# Nanobody edits at the surface of a Hirschia ThiamineS protein

A phenylalanine in the C-terminal loop of the Hirschia ThiamineS protein marks the site addressed here, together with a neighbouring patch of strands, loops and helix. The binder is a 122-residue nanobody. All structures and outcomes are computed, and none has been measured.

Target sequence (possibly one domain of the protein): MTTILFFGKISDVIGSQITYKFSDSSLNVGQLRSQLSTIHECPELNDLTIRVSVNDELVAETDMVKPIDTIAFLSPFSGG

Starting nanobody: QVQLQESGGGSVQAGGSLTLSCAASGYTDSIIVMGWFRQAPGKENEGVAAILLKVGFATYADSVKGRFTISRDNAKDTVYLRMNSLKPEDTAIYYCASANGNKFSASAVDYWGQGTQVTVSS

Predicted complex (target, then binder):
């Protein structure tokens, strides 16, 4: 089980973290985003202004992720 | 246990530039997000920019997007706000703020600086 973190406004929708079980050890960021959007009924995750970090580095949708990675979805922090 | 010290405020003509600095001291390992709020006379406190320190992910209010840039110096526990193309409506007291959580609204801020005045004249 892998913990996935959520920062900014998206955390109000899906929570500050979730657990995710990799069925195989290989998928890219875009596939992960789509699966989480479906599993958690959170279409807001499909907004690509929500960036993704892997092991504290911003990554592209085509970059691969692994169960041992630290993964975070990063949305804008709004004041107020 | 965290102290925030702003510097770099002042007066400038419209179209000019200023850079604000905010140095954090004390128990800084707990800080997750740093950023800036501003309050103009007769206006509500407004979030300006924030940066997630570990990753460097930055976000901006729509009113400053493209003109302001927030950055972090990894070695000094310091964030900077570079303000270009300044307008009279940018005139405000700018407050550095830090949060130990993953949200950055005024109610989620854990520590505030004392503020620095920015004045932009026509």
């Amino acid at each position: 089980m892998t913990t996935i973190l959520f920062f900014g406004k998206i955390s109000d929708v899906i929570g500050s973290q979730i657990t995710y079980k990799f069925s195989d050890s290989s998928l890219n960021v875009g596939q992960l985003r789509s699966q989480l959007s479906t599993i958690h009924e959170c279409p807001e995750l499909n907004d690509l202004t929500i960036r993704v970090s892997v092991n504290d580095e911003l990554v592209a949708e085509t970059d691969m992720v692994k169960p041992i990675d630290t993964i975070a979805f990063l949305s804008p922090f709004s004041g107020g | 246990q965290v102290q925030l010290q702003e510097s770099g405020g002042g007066s400038v003509q419209a179209g000019g530039s200023l850079t604000l600095s905010c140095a954090a001291s004390g128990y800084t390992d707990s800080i997750i997000v740093m950023g800036w709020f501003r309050q103009a006379p007769g206006k509500e406190n407004e979030g300006v920019a924030a940066i997630l320190l570990k990753v460097g992910f930055a976000t901006y209010a729509d009113s400053v997007k493209g003109r302001f840039t927030i950055s972090r110096d990894n070695a000094k526990d310091t964030v900077y706000l570079r303000m270009n193309s300044l307008k009279p409506e940018d005139t405000a007291i700018y407050y550095c703020a830090s949060a130990n959580g993953n949200k950055f609204s005024a109610s989620a801020v854990d520590y505030w600086g004392q503020g620095t005045q920015v004045t932009v004249s026509s």

Numbering is sequential along each chain and follows no antibody scheme. Each variant is made from the best design so far, called the parent, and compared with it.

At the start, that phenylalanine, target F77, meets binder V33, A50, T59 and F104. Target F7 meets binder I32, L52 and N102. CDR2 also covers target L74 and its neighbours, while binder K54 and K103 form salt bridges with target D56 and D12, respectively.

## T59K

With T59K in CDR2, the nanobody is predicted to bind far more loosely. The parent's threonine rests against target P76 and F77, whereas the lysine variant cannot be placed reliably. A long, charged side chain plausibly fits badly against these nonpolar rings.

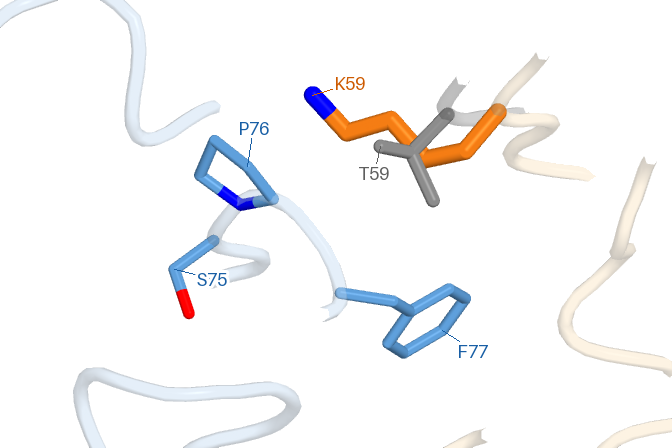
Binder T59K beside target S75, P76 and F77, with the old side chain gray, the new one orange and target residues blue. In every panel, a dashed line is a polar contact in that particular model; some don't hold up in repeat predictions, and the text doesn't count them.

## K54N

K54N, also in CDR2, brings no real departure from the parent's predicted affinity. Asparagine replaces the lysine's packing and salt bridge at target D56 with a hydrogen bond, and binder T59 gains a hydrogen bond to the target F77 backbone. A positive charge seems dispensable here, but the parent keeps K54.

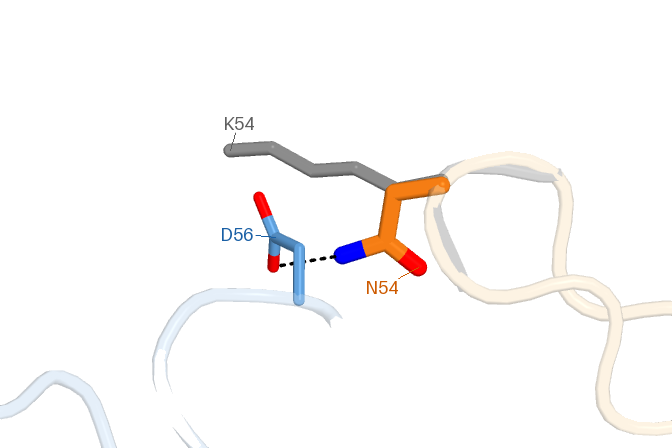
Binder K54N with target D56.

## T59R

Given T59R, modelled binding drops sharply. The threonine's fit against target P76 and F77 gives way to a complex with no dependable pose. Arginine shares lysine's length and charge, so either property could be responsible. T59 stays.

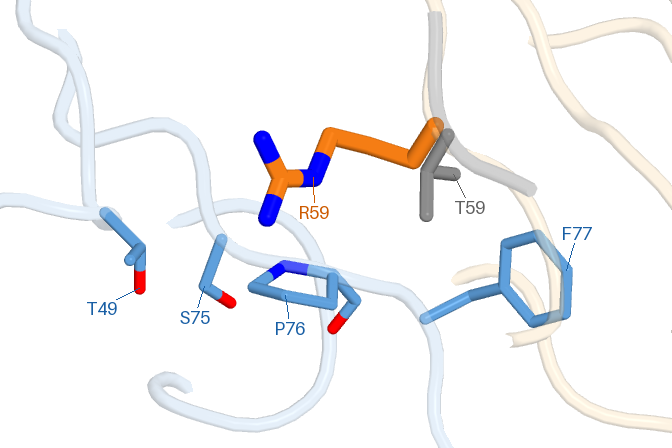
Binder T59R with target T49, S75, P76 and F77.

## T59L/S105T

The T59L/S105T variant is expected to bind more loosely than the parent and is set aside. Binder T59 lies on target P76 and F77, while S105 in CDR3 only grazes the target's tail, S78 to G80. The new pose is uncertain. Leucine is uncharged, which hints that size matters at 59, although S105T may contribute.

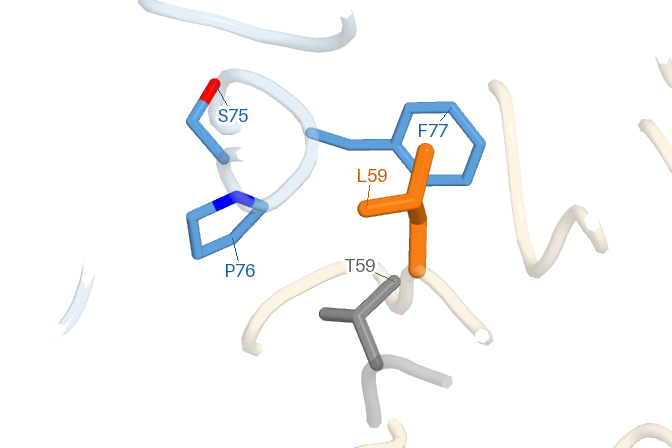
Binder T59L with target S75, P76 and F77.

## K103H/S105R

For the CDR3 pair K103H/S105R, computed affinity is about the same as the parent's. Histidine gives up the lysine's salt bridge and hydrogen-bonds to target S11 and D12. Arginine, replacing a serine that hardly reached the tail, takes over the bridge to D12, and binder T59 again bonds to the target F77 backbone. The relocated charge may compensate for the lost one. Neither edit is kept.

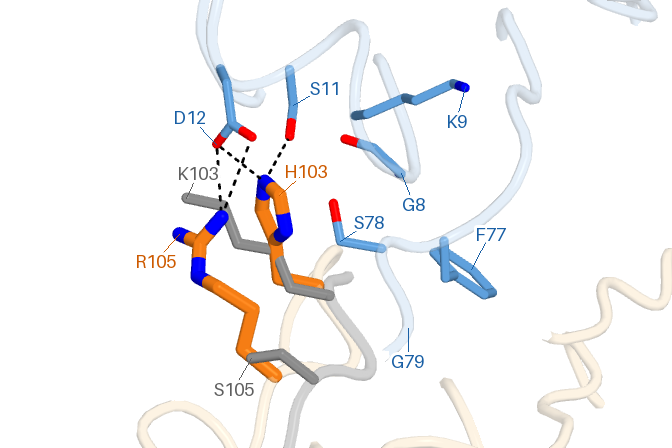
Binder K103H/S105R with target G8, K9, S11, D12, F77, S78 and G79.

## L52V

Predicted binding rises with L52V in CDR2, and this variant becomes the parent. Valine touches target F7 and L74, just as leucine does, but its neighbours rearrange. Binder V33 shifts from target F77 to F7, K103 reaches target G8, and F57 leaves target S75. The shorter hydrophobic side chain may let the loops settle more comfortably around F7.

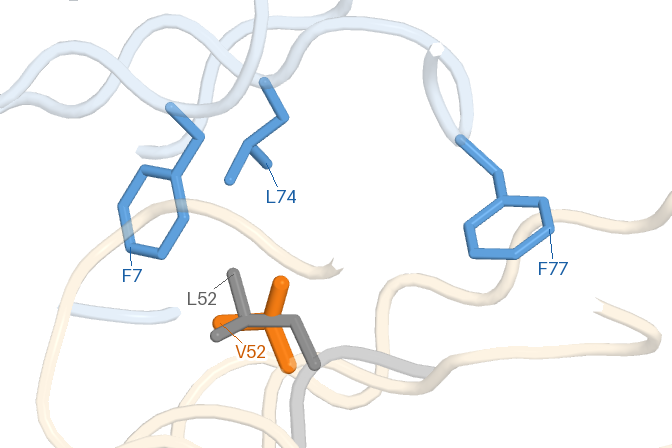
Binder L52V with target F7, L74 and F77.

## F57I

With F57I in CDR2, the nanobody is predicted to hold the target more loosely, so F57 stays. Both side chains lie against target R51, L58 and L74, and the contacts alone do not explain the loss. A flat ring may cover the leucines and the arginine's side chain better than a branched aliphatic group.

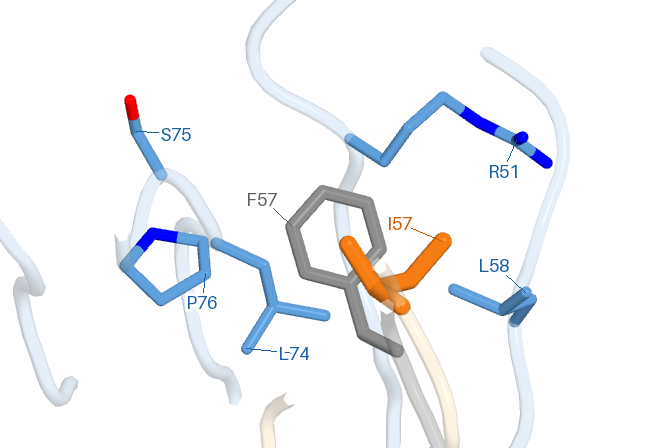
Binder F57I with target R51, L58, L74, S75 and P76.

## V55Y/N102D

V55Y/N102D shows a large decline in modelled affinity and is dropped. In the parent, CDR2's V55 nestles against target S53, D56 and L58. CDR3's N102 touches target F7, hydrogen-bonds to the backbone of F6 and S16, and pairs backbone to backbone with G8.

The variant has no reliable pose. Tyrosine may be too bulky, and aspartate cannot donate side-chain hydrogen bonds as asparagine does, but the two effects cannot be separated.

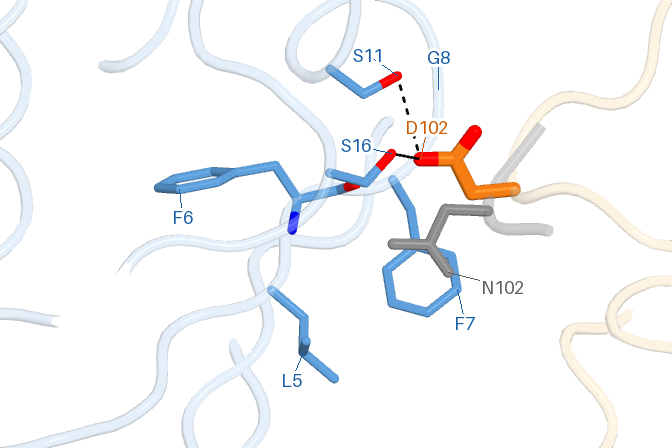
Binder N102D with target L5, F6, F7, G8, S11 and S16.

## V52I/T59L

Given V52I/T59L, expected binding falls steeply, and the parent stands. Isoleucine retains valine's contacts with target F7 and L74. Leucine still touches target F77 but loses P76 and the hydrogen bond that this parent's threonine makes to the F77 backbone. Binder K54 also stops packing on target D56, and K103 moves from target G8 to S11.

Losing the hydroxyl at 59 is a plausible cause, though extra bulk at 52 could also matter.

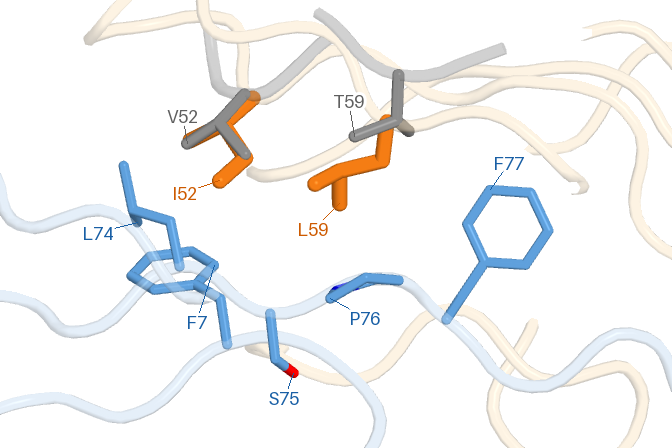
Binder V52I/T59L with target F7, L74, S75, P76 and F77.

## N102L/F104M

The CDR3 variant N102L/F104M is predicted to bind much more loosely and is not retained. Leucine cannot reproduce the asparagine's side-chain hydrogen bonding to the target backbone at F6 and S16. Methionine removes the ring that lies against target F77. With no trustworthy pose, either change could account for the loss.

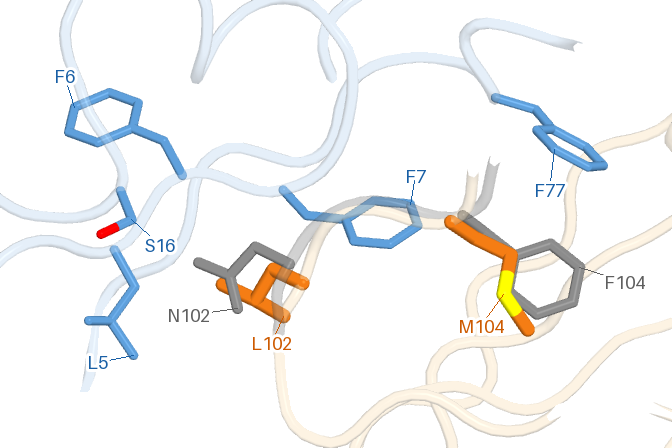
Binder N102L/F104M with target L5, F6, F7, S16 and F77.

## I32L

I32L in CDR1 improves on the parent's computed affinity and is carried forward. Both isomers contact target F7. Elsewhere, binder V33 and V52 pick up target F77 and F57 regains target S75, while K103 loses target G8. Moving the side-chain branch outward may let V33 and V52 engage both target phenylalanines at once.

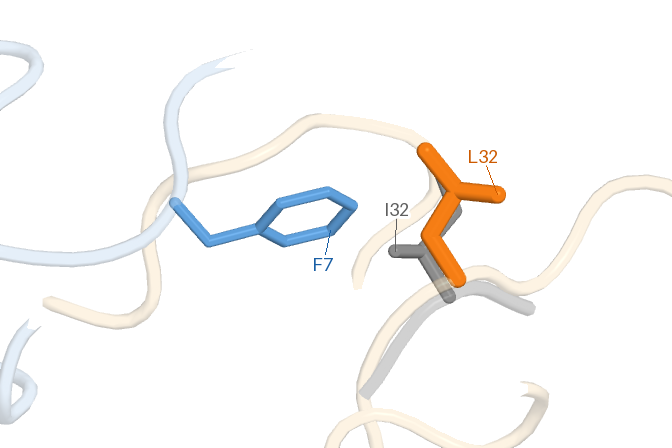
Binder I32L with target F7.

## V55R/T59Y

Modelled binding drops sharply with V55R/T59Y, and both edits are discarded. The parent's V55 sits against target S53, D56 and L58, and its T59 now touches only P76. The variant cannot be positioned with confidence. Although arginine could in principle pair with target D56, both replacements are much larger, and crowding at either position is plausible.

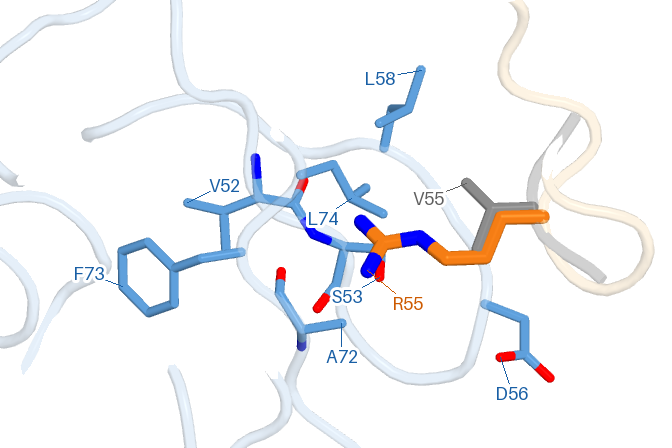
Binder V55R, laid onto the earlier design's pose, with target V52, S53, D56, L58, A72, F73 and L74.

## F104T

With F104T in CDR3, the nanobody is expected to bind far more loosely, so F104 stays. Threonine still reaches target F77, but offers much less nonpolar surface than phenylalanine. This single edit suggests that merely touching F77 is insufficient and that the broad ring matters.

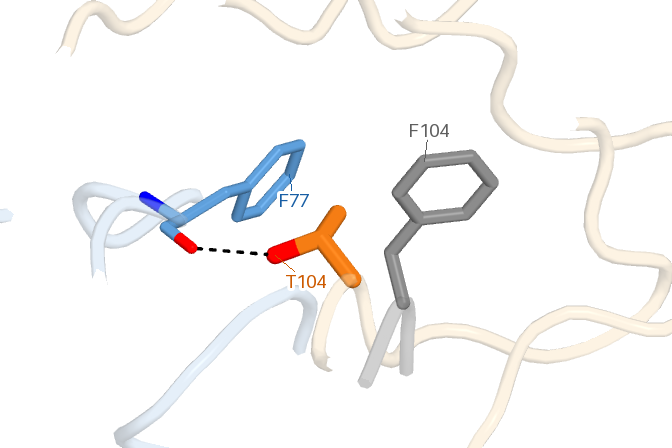
Binder F104T with target F77.

## V52Y

V52Y brings a large decline in predicted affinity and is not adopted. Tyrosine keeps target F7 and L74 and adds a hydrogen bond to the S75 backbone, but loses valine's contact with F77. Binder V33 loses both target phenylalanines. Binder F57 trades target S75 for L58, and V55 gains target L74. The ring probably props apart the hydrophobic centre, a cost that the new hydrogen bond does not repay.

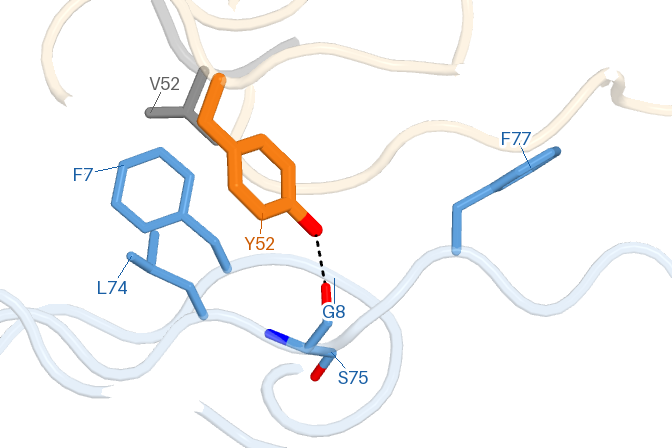
Binder V52Y with target F7, G8, L74, S75 and F77.

## T59S/S105G

Given T59S/S105G, computed binding rises, and the pair joins the parent. Where threonine touches only target P76, serine contacts P76 and F77 and hydrogen-bonds to the F77 backbone. Removing a methyl group may help the hydroxyl approach, consistent with the poor showing of every variant with a larger residue here.

Neither serine nor glycine at binder 105 makes a steady contact. Glycine could still affect the shape of CDR3, so the gain belongs to the pair.

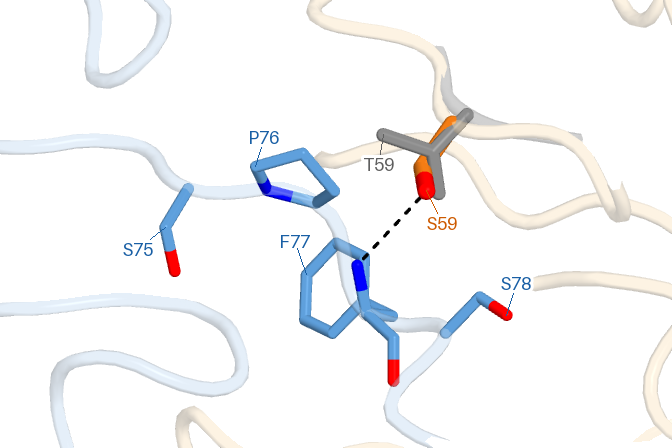
Binder T59S with target S75, P76, F77 and S78.

## F57Y/N102T

The F57Y/N102T variant is predicted to bind more tightly and becomes the parent. Tyrosine preserves the ring's contacts with target R51, L74 and S75. Threonine keeps asparagine's packing on target F6 and F7, its hydrogen bond to the F6 backbone and the backbone pairing with G8. At target S16, packing and a backbone hydrogen bond give way to a hydrogen bond with the serine side chain.

Both edits conserve the local chemistry, and these small differences do not reveal which drives the gain.

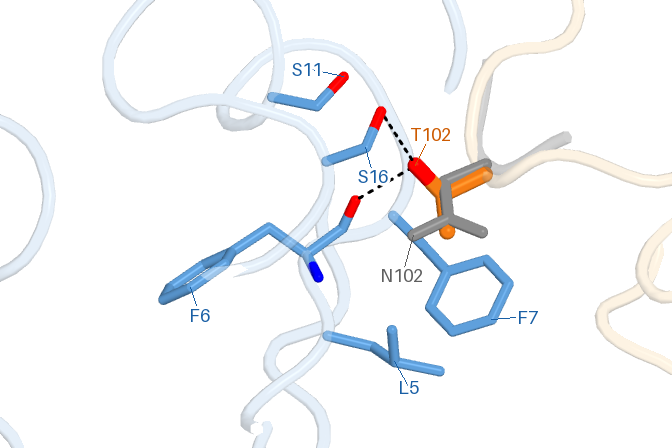
Binder N102T with target L5, F6, F7, S11 and S16.

## L32I/V52L

L32I/V52L, which restores the starting residues at both positions, causes a large decline in modelled affinity and is not kept. Isoleucine still meets target F7, and leucine meets F7 and L74 but loses valine's contact with F77. Binder V33 loses target F7, S59 no longer packs on F77, and T102 no longer packs on F6, although Y57 gains F77. This agrees with the earlier single edits and suggests that side-chain shape here organises the surrounding interface.

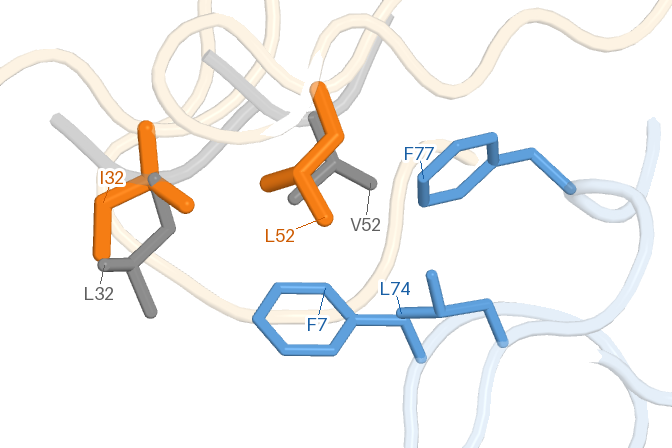
Binder L32I/V52L with target F7, L74 and F77.

## The resulting design

The best design overall carries I32L/L52V/F57Y/T59S/N102T/S105G. It is predicted to bind far better than the start, with a confidently modelled interface.

Final nanobody: QVQLQESGGGSVQAGGSLTLSCAASGYTDSILVMGWFRQAPGKENEGVAAIVLKVGYASYADSVKGRFTISRDNAKDTVYLRMNSLKPEDTAIYYCASANGTKFGASAVDYWGQGTQVTVSS

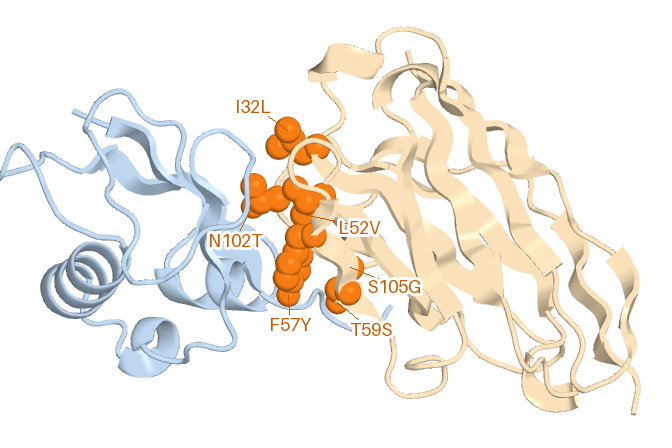
The final complex, with the target pale blue, the binder pale orange and side chains that differ from the start as orange spheres.

## What this target wants

The predictions favor a closely fitted hydrophobic centre around target F7, L74 and F77. On the binder, that means leucine at 32, valine at 52 and phenylalanine at 104, with V33 and A50 completing the surface. They also favor an aromatic ring at 57, against target R51 and L74.

At the target's exposed backbone, the models prefer compact, neutral hydrogen-bond donors: serine at binder 59 for F77, and threonine at 102 for F6 and nearby S16. Both come from paired edits, as does glycine at 105. The edges look more tolerant. Asparagine serves about as well as lysine opposite target D56, and the positive partner for target D12 can come from binder 103 or 105.

The predictions argue against larger residues at binder 52, long or charged ones at 59, and exchanging the ring at 57 or 104 for a small branched side chain. Bulk at 55 and aspartate or leucine at 102 are also suspect, though each appears only alongside another edit.